The target is a prophage protein from Paracoccus yeei.

Target sequence: MTLAEYVDNQQVVAMNLKSIISALHDLMMARIAPDAQEELISIALDMAITLNRGLDSVSLPEGGDA

Starting minibinder: RRVARFVLNVDSVEQLAPAVVAVNSPLPDRAEGDGDPDEIDELMELVFELVDLLDPYDPEDEEQIRRRVETGKEIVDKLEEILRRMLERLRRR

Here is the predicted structure of the unmutated complex.
Amino acid sequence: MTLAEYVDNQQVVAMNLKSIISALHDLMMARIAPDAQEELISIALDMAITLNRGLDSVSLPEGGDA
Amino acid sequence: RRVARFVLNVDSVEQLAPAVVAVNSPLPDRAEGDGDPDEIDELMELVFELVDLLDPYDPEDEEQIRRRVETGKEIVDKLEEILRRMLERLRRR
């Protein structure tokens, strides 16, 4: 897998996170569905953790990359 | 009553199942102001910047890609911190 292909995969996760945060924003502005708000925050956190690990892997000096 | 309004742009539907159940929750009136409005605005700004940062890139310029990734890591760190704080605050109440 090339560096560019790997980053494309991370970008997909980032787009999904954007969708989750956008939905959270809508619920918070409307002040509705407090249980859904909590679940969206939890899902978003999981996605952020996944992204953090995925982007960390790009930064590792493993195969002679920087 | 509840309608799917945001759902289907994720790789894994299982990650959304709890949110779909929660949107169908019976207590409609007010969320108790659980989120600080500044926090969600910051989350929106950060995630929009992240998506833009990872989207436009030159696949032949690996140095540029790595610089974008390093900036993206900083953004994701902030996103994680804000989200973790929000979740801990909600579950304490």

All structures and effects on binding here are computed estimates, presumably reasonable but never measured.

With the binder replacements Val69 to Tyr, Glu70 to Leu and Glu80 to Arg, the predicted complex seemed more loosely bound, so the starting design remained the current lead. Position 69 lost the target's Leu55 and Val58, and position 70 its hydrogen bond to Ser59. The binder shifted, with Arg80 meeting the target's Leu55 and Asp56, whereas Glu80 had met Ile49 and Asn52.

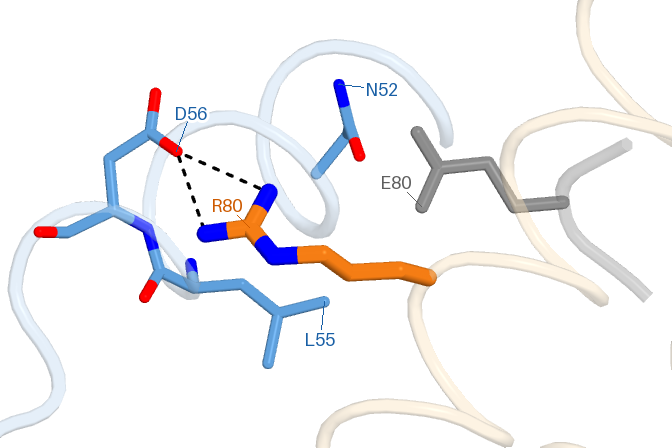
Glu80 to Arg near target Asn52, Leu55 and Asp56, with the old binder laid onto the new pose (old side chain gray, new orange, target residues blue). In every panel, a dashed line is a polar contact in that particular model; only those that persist from model to model count as bonds in the text.

The next step, Lys73 to Arg with Leu90 to Ala, improved predicted affinity, and both replacements entered the current lead. Arg73 kept lysine's salt bridge to the target's Asp56 and added hydrogen bonds to the side chain and backbone of Asn52. Ala90 touched the target's Glu38, as leucine had. Arginine's broad guanidinium group can serve several partners at once, which plausibly helped, although neither replacement was tested alone.

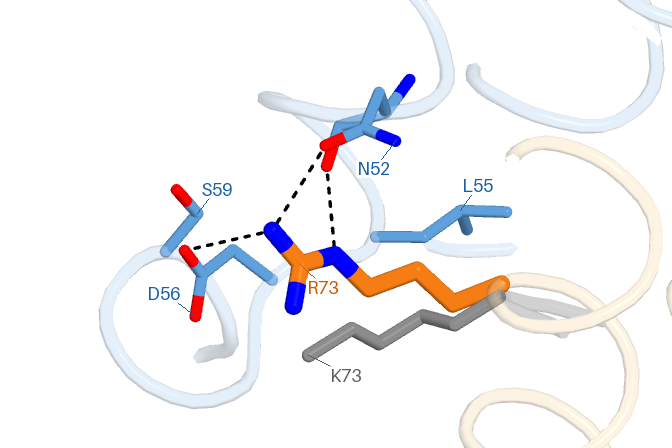
Lys73 to Arg, with target Asn52, Leu55, Asp56 and Ser59.

For Asn24 to Gln with Val76 to Ala, the computed verdict was inconsequential, and the current lead stayed. Position 24 had no stable contact either way. Ala76 lost the target's Ala48 but kept Leu51 and Asn52, apparently enough for this site.

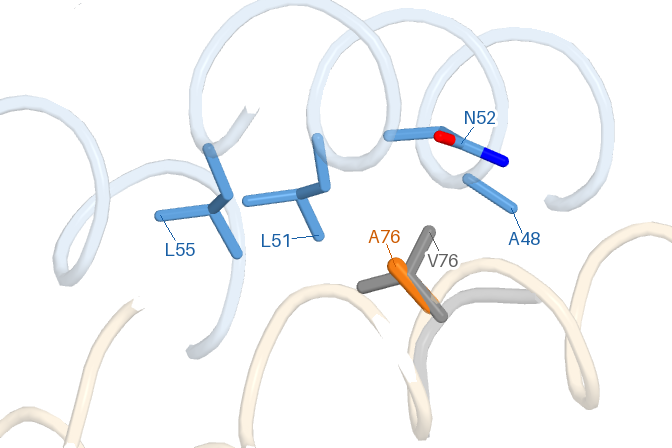
Val76 to Ala, with target Ala48, Leu51, Asn52 and Leu55.

With Leu54 to Val, Gly72 to Tyr and Arg73 to Tyr, the modelled complex seemed far more loosely bound, and the variant was dropped. Tyr72 gained a hydrogen bond to the target's Gln10, but Val54 no longer reached Leu55. Uncharged Tyr73 bonded to the target backbone while giving up the Asp56 salt bridge and the Asn52 bonds, probably a poor exchange.

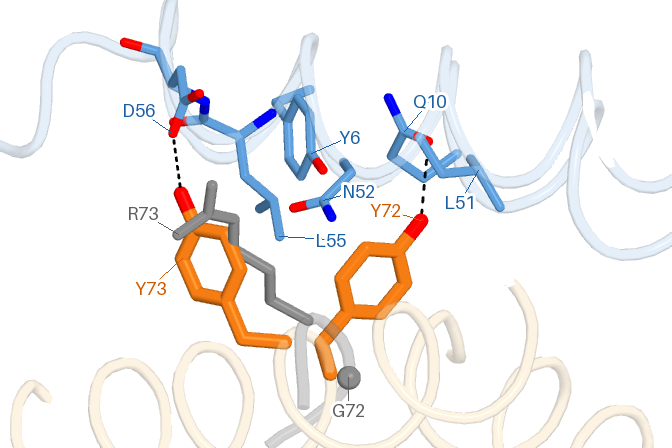
Arg73 to Tyr and Gly72 to Tyr, with target Gln10, Asn52, Leu55 and Asp56.

Pro56 to Tyr, Glu62 to Leu and Arg73 to Asn together weakened predicted affinity and were not kept. Asn73 hydrogen-bonded to the target's Asn52 and Asp56 but had no charge for a salt bridge. Leu62 only grazed the target's Leu3, against which glutamate had rested, and Tyr56 found no lasting partner.

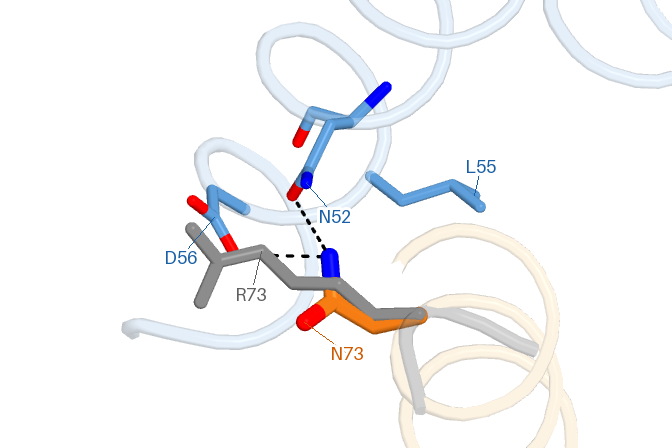
Arg73 to Asn, with target Asn52, Leu55 and Asp56.

The variant carrying Val7 to Leu, Arg30 to Leu and Ile65 to Leu was predicted to be beneficial and became the current lead. Leu30 settled against the target's Arg31, which arginine had only brushed, perhaps because like charges repel. Leu65 kept the target's Leu3 and Ala4 but lost its Val7, while the binder's Leu7 stayed off the interface. Elsewhere, the binder's Pro56 came to rest on the target's Ala4 and Asp8. The credit cannot be assigned to any one replacement.

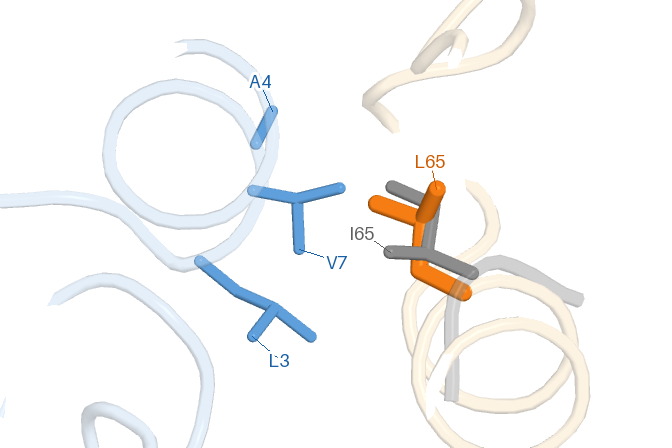
Ile65 to Leu, with target Leu3, Ala4 and Val7.

With Leu7 to Glu and Asp34 to Glu, the predicted complex seemed about as tightly bound, and neither was adopted. Binder position 7 still made no stable contact. The longer Glu34 lay more fully against the target's Pro34 and Gln37, without evident benefit.

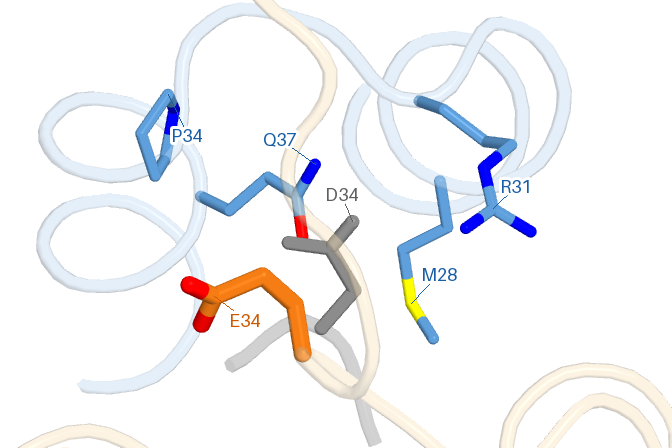
Asp34 to Glu, with target Met28, Arg31, Pro34 and Gln37.

Leu27 to Trp with Val69 to Trp greatly weakened predicted affinity, and the current lead held. Trp27 found new contacts at the target's Ala33 and Pro34, and Trp69 traded the target's Leu60 for Leu3 and Val58. However, the binder's Pro56 and Leu65 both came away from the target's Ala4, suggesting that a large ring at 69 displaced its neighbours.

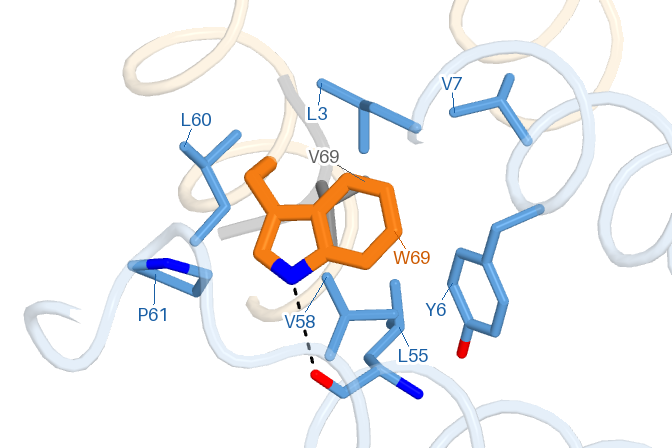
Val69 to Trp, with target Leu3, Val7, Leu55, Val58 and Leu60.

For Asp36 to Arg with Val69 to Ala, the predicted effect was negligible, and the current lead was retained. Position 36 merely skimmed the target's Met28 with either charge. Ala69 kept the target's Leu60 while losing Val7 and Leu55, so this site appeared to tolerate shrinking better than enlargement.

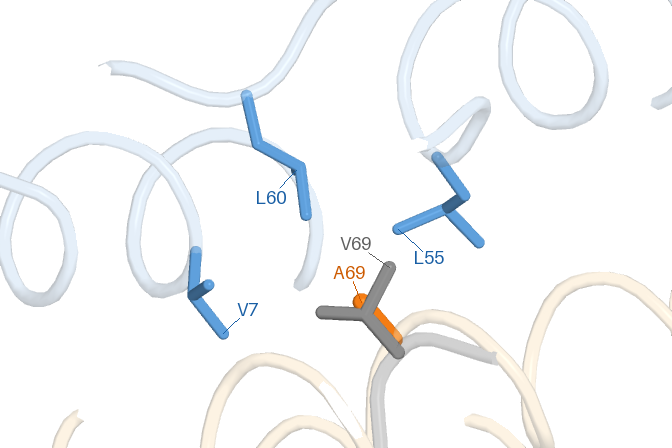
Val69 to Ala, with target Val7, Leu55 and Leu60.

With Arg1 to Ala, Asn24 to Asp and Leu30 to Asn, the modelled complex seemed much more loosely bound, and the set was discarded. Asn30 lost leucine's contact with the target's Arg31, Asp24 only grazed Ala33, and position 1 remained free. The binder's Pro56 and Val69 also lost contacts, but the local changes hardly explain so large a drop.

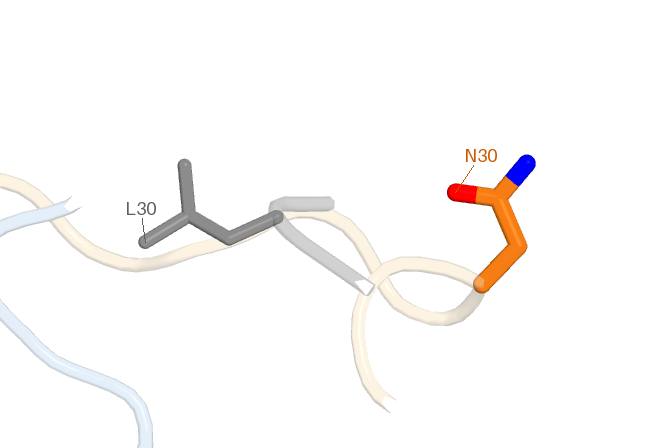
Leu30 to Asn, with the old binder laid onto the new pose and no target residue near enough to draw.

Asp34 to Thr with Leu65 to Asn sharply reduced expected affinity and was not carried forward. Thr34 gained a hydrogen bond to the target's Gln37, while Asn65 kept Leu3 but lost Ala4. The binder's Pro56, Val69 and Arg73 also shed contacts. A polar amide probably suited the nonpolar start of the target's helix poorly.

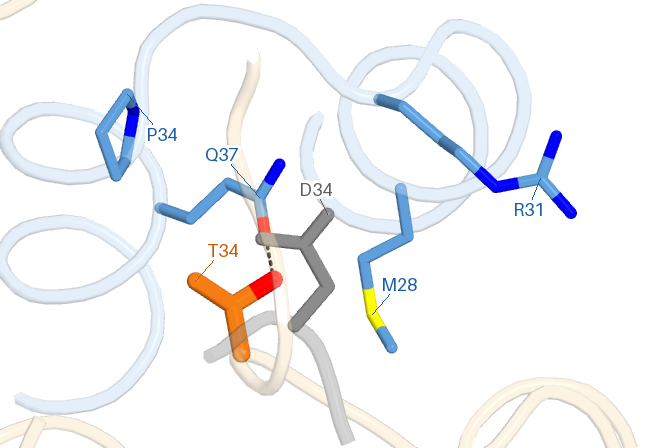
Asp34 to Thr, with target Met28, Arg31, Pro34 and Gln37.

The computed verdict on Leu30 to Ile, Leu54 to Ser and Arg93 to Asp was strongly detrimental, leaving the current lead in place. Leu54 had spanned the target's Val7, Gln10, Gln11 and Leu55, whereas the small, polar serine reached only Gln11. Ile30 also loosened from the target's Arg31, and position 93 lost a glancing contact with Pro34.

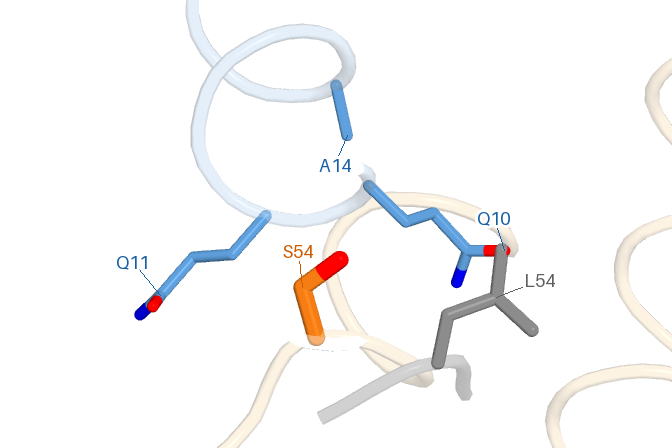
Leu54 to Ser near target Gln10, Gln11 and Ala14, with the old binder laid onto the new pose.

With Arg1 to Met, Pro56 to Asp and Val76 to Phe, the predicted complex seemed far more loosely bound, and none was kept. Asp56 lost proline's contacts with the target's Ala4 and Asp8, possibly repelled by the latter. Phe76 lost the target's Ala48, but alanine had done so harmlessly, so any cost here more likely came from bulk. The binder's Met1 stayed clear of the target.

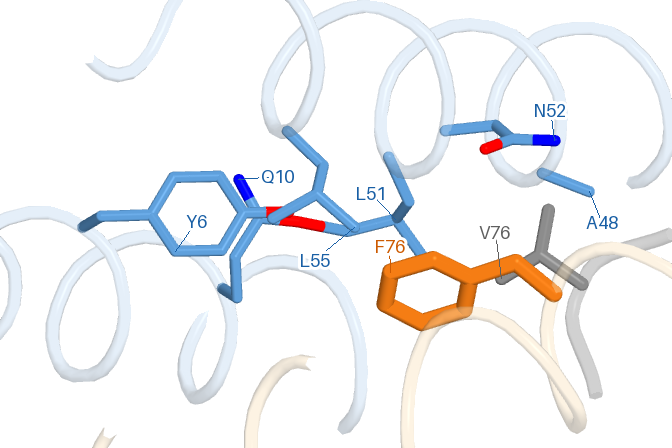
Val76 to Phe, with target Ala48, Leu51, Asn52 and Leu55.

Leu54 to Thr with Arg73 to Asn greatly weakened predicted affinity and was set aside. Thr54 retained only the target's Gln11, and Asn73 only its Leu55. Shorter side chains thus gave up hydrophobic packing at one site, and hydrogen bonds and a salt bridge at the other.

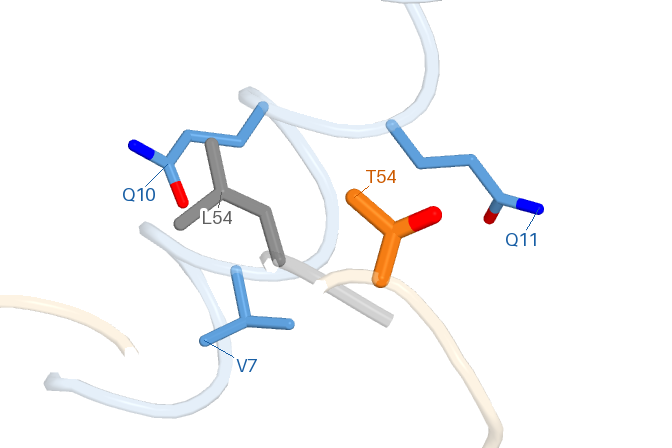
Leu54 to Thr near target Val7, Gln10 and Gln11, with the old binder laid onto the new pose.

The variant with Leu27 to Phe and Arg73 to Leu was predicted to be detrimental, so the current lead stood. Phe27 made no lasting contact, and the binder shifted on the target. Leu73 still lay against the target's Asn52, Leu55 and Asp56 but formed no polar bonds, suggesting that filling this space was not enough.

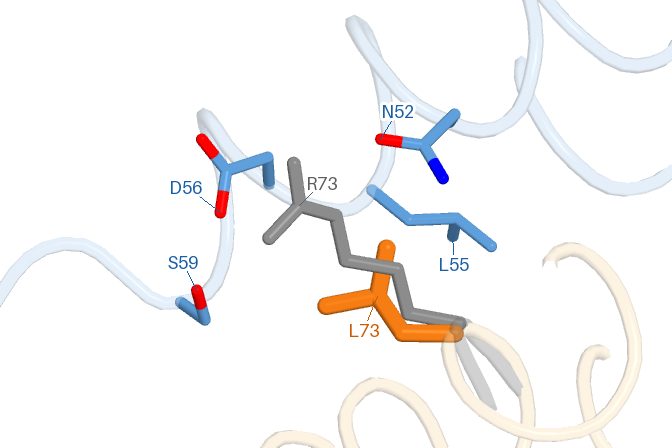
Arg73 to Leu, with target Asn52, Leu55, Asp56 and Ser59.

With Ser25 to Tyr, Pro26 to Glu and Leu54 to Val, the modelled complex seemed much more loosely bound, and the variant was dropped. Val54 kept the target's Gln10 and Gln11 but fell short of Val7 and Leu55. Neither loop position engaged the target before or after, which points toward the loss of leucine's reach, though an effect on loop shape remains possible.

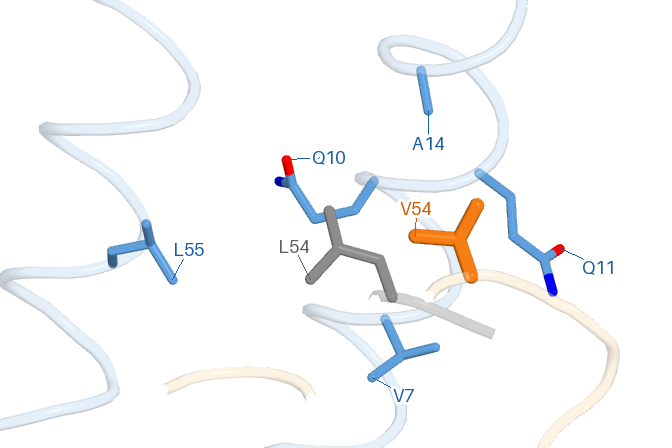
Leu54 to Val, with target Val7, Gln10, Gln11 and Leu55.

Leu30 to Asp, Gly35 to Ile and Val51 to Leu lowered predicted affinity and were not adopted. Leu51 kept valine's partners, and Ile35 gained packing against the target's Met28 and Arg31. Asp30 lost contact with that arginine despite its opposite charge, hinting that nonpolar contact served better there.

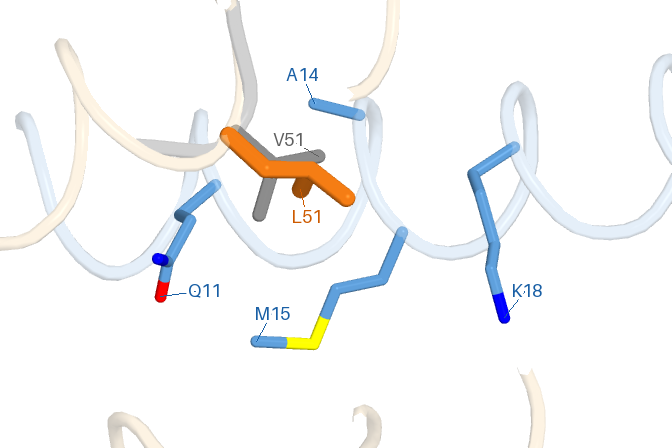
Val51 to Leu, with target Gln11, Ala14, Met15 and Lys18.

For Ser25 to Asp with Val47 to Ile, the computed verdict was inconsequential, and the current lead was unchanged. Ile47 met the target's Leu17, Lys18 and Ile21, just as valine had. Asp25 sat near the target's like-charged Asp35 with no apparent net cost.

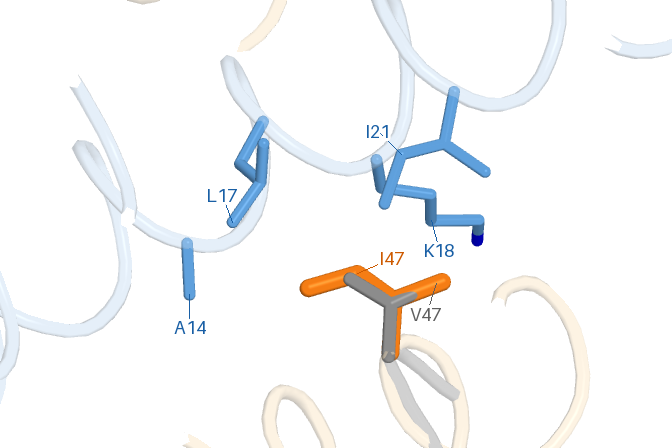
Val47 to Ile, with target Ala14, Leu17, Lys18 and Ile21.

The best design overall came from the sixth step and was predicted to bind far better than the start, with a confidently modelled interface. It carried Val7 to Leu, Arg30 to Leu, Ile65 to Leu, Lys73 to Arg and Leu90 to Ala.

Final sequence: RRVARFLLNVDSVEQLAPAVVAVNSPLPDLAEGDGDPDEIDELMELVFELVDLLDPYDPEDEEQLRRRVETGREIVDKLEEILRRMLERARRR

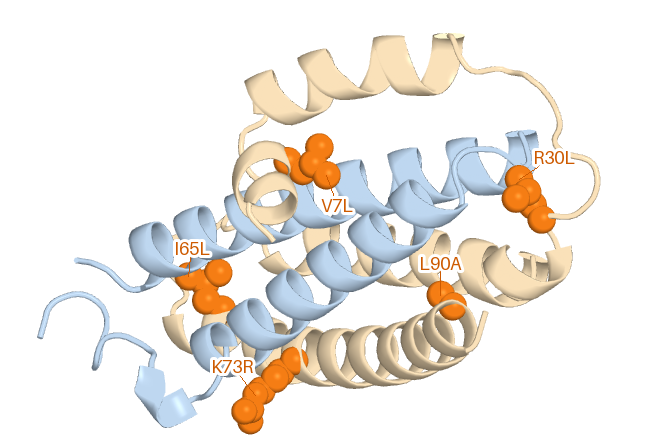
The whole final complex, with the target pale blue, the binder pale orange and side chains that differ from the start as orange spheres.

Against this target, the predictions favored a largely aliphatic face on the binder's third and fourth helices. On the third, Ile40, Leu43, Met44, Val47, Leu50, Val51 and Leu54 followed the target from Met28 back to Val7. On the fourth, Leu65 and Val69 covered the target's Leu3, Ala4, Val7 and Leu55, while Val76, Leu83, Met86 and Leu87 lay along its stretch from Ile41 to Asn52. Polar links completed the face, from the binder's Arg73 to Asn52 and Asp56, its Asp77 to Asn52, and its Arg91 to Glu38.

Because replacements always came in groups, preferences at single positions are inferences. The most consistent were leucine at binder position 54, long enough to bridge the target's Val7 and Leu55, and arginine at 73, supplying both charge and hydrogen bonds. The predictions also favored leucine at 30, proline at 56, a nonpolar side chain at 65, and compact valine or alanine at 69 and 76. They disfavored designs that shortened 54, removed the charge at 73, made 30 or 65 polar, or put aromatic rings at 69 or 76, even when new contacts appeared elsewhere.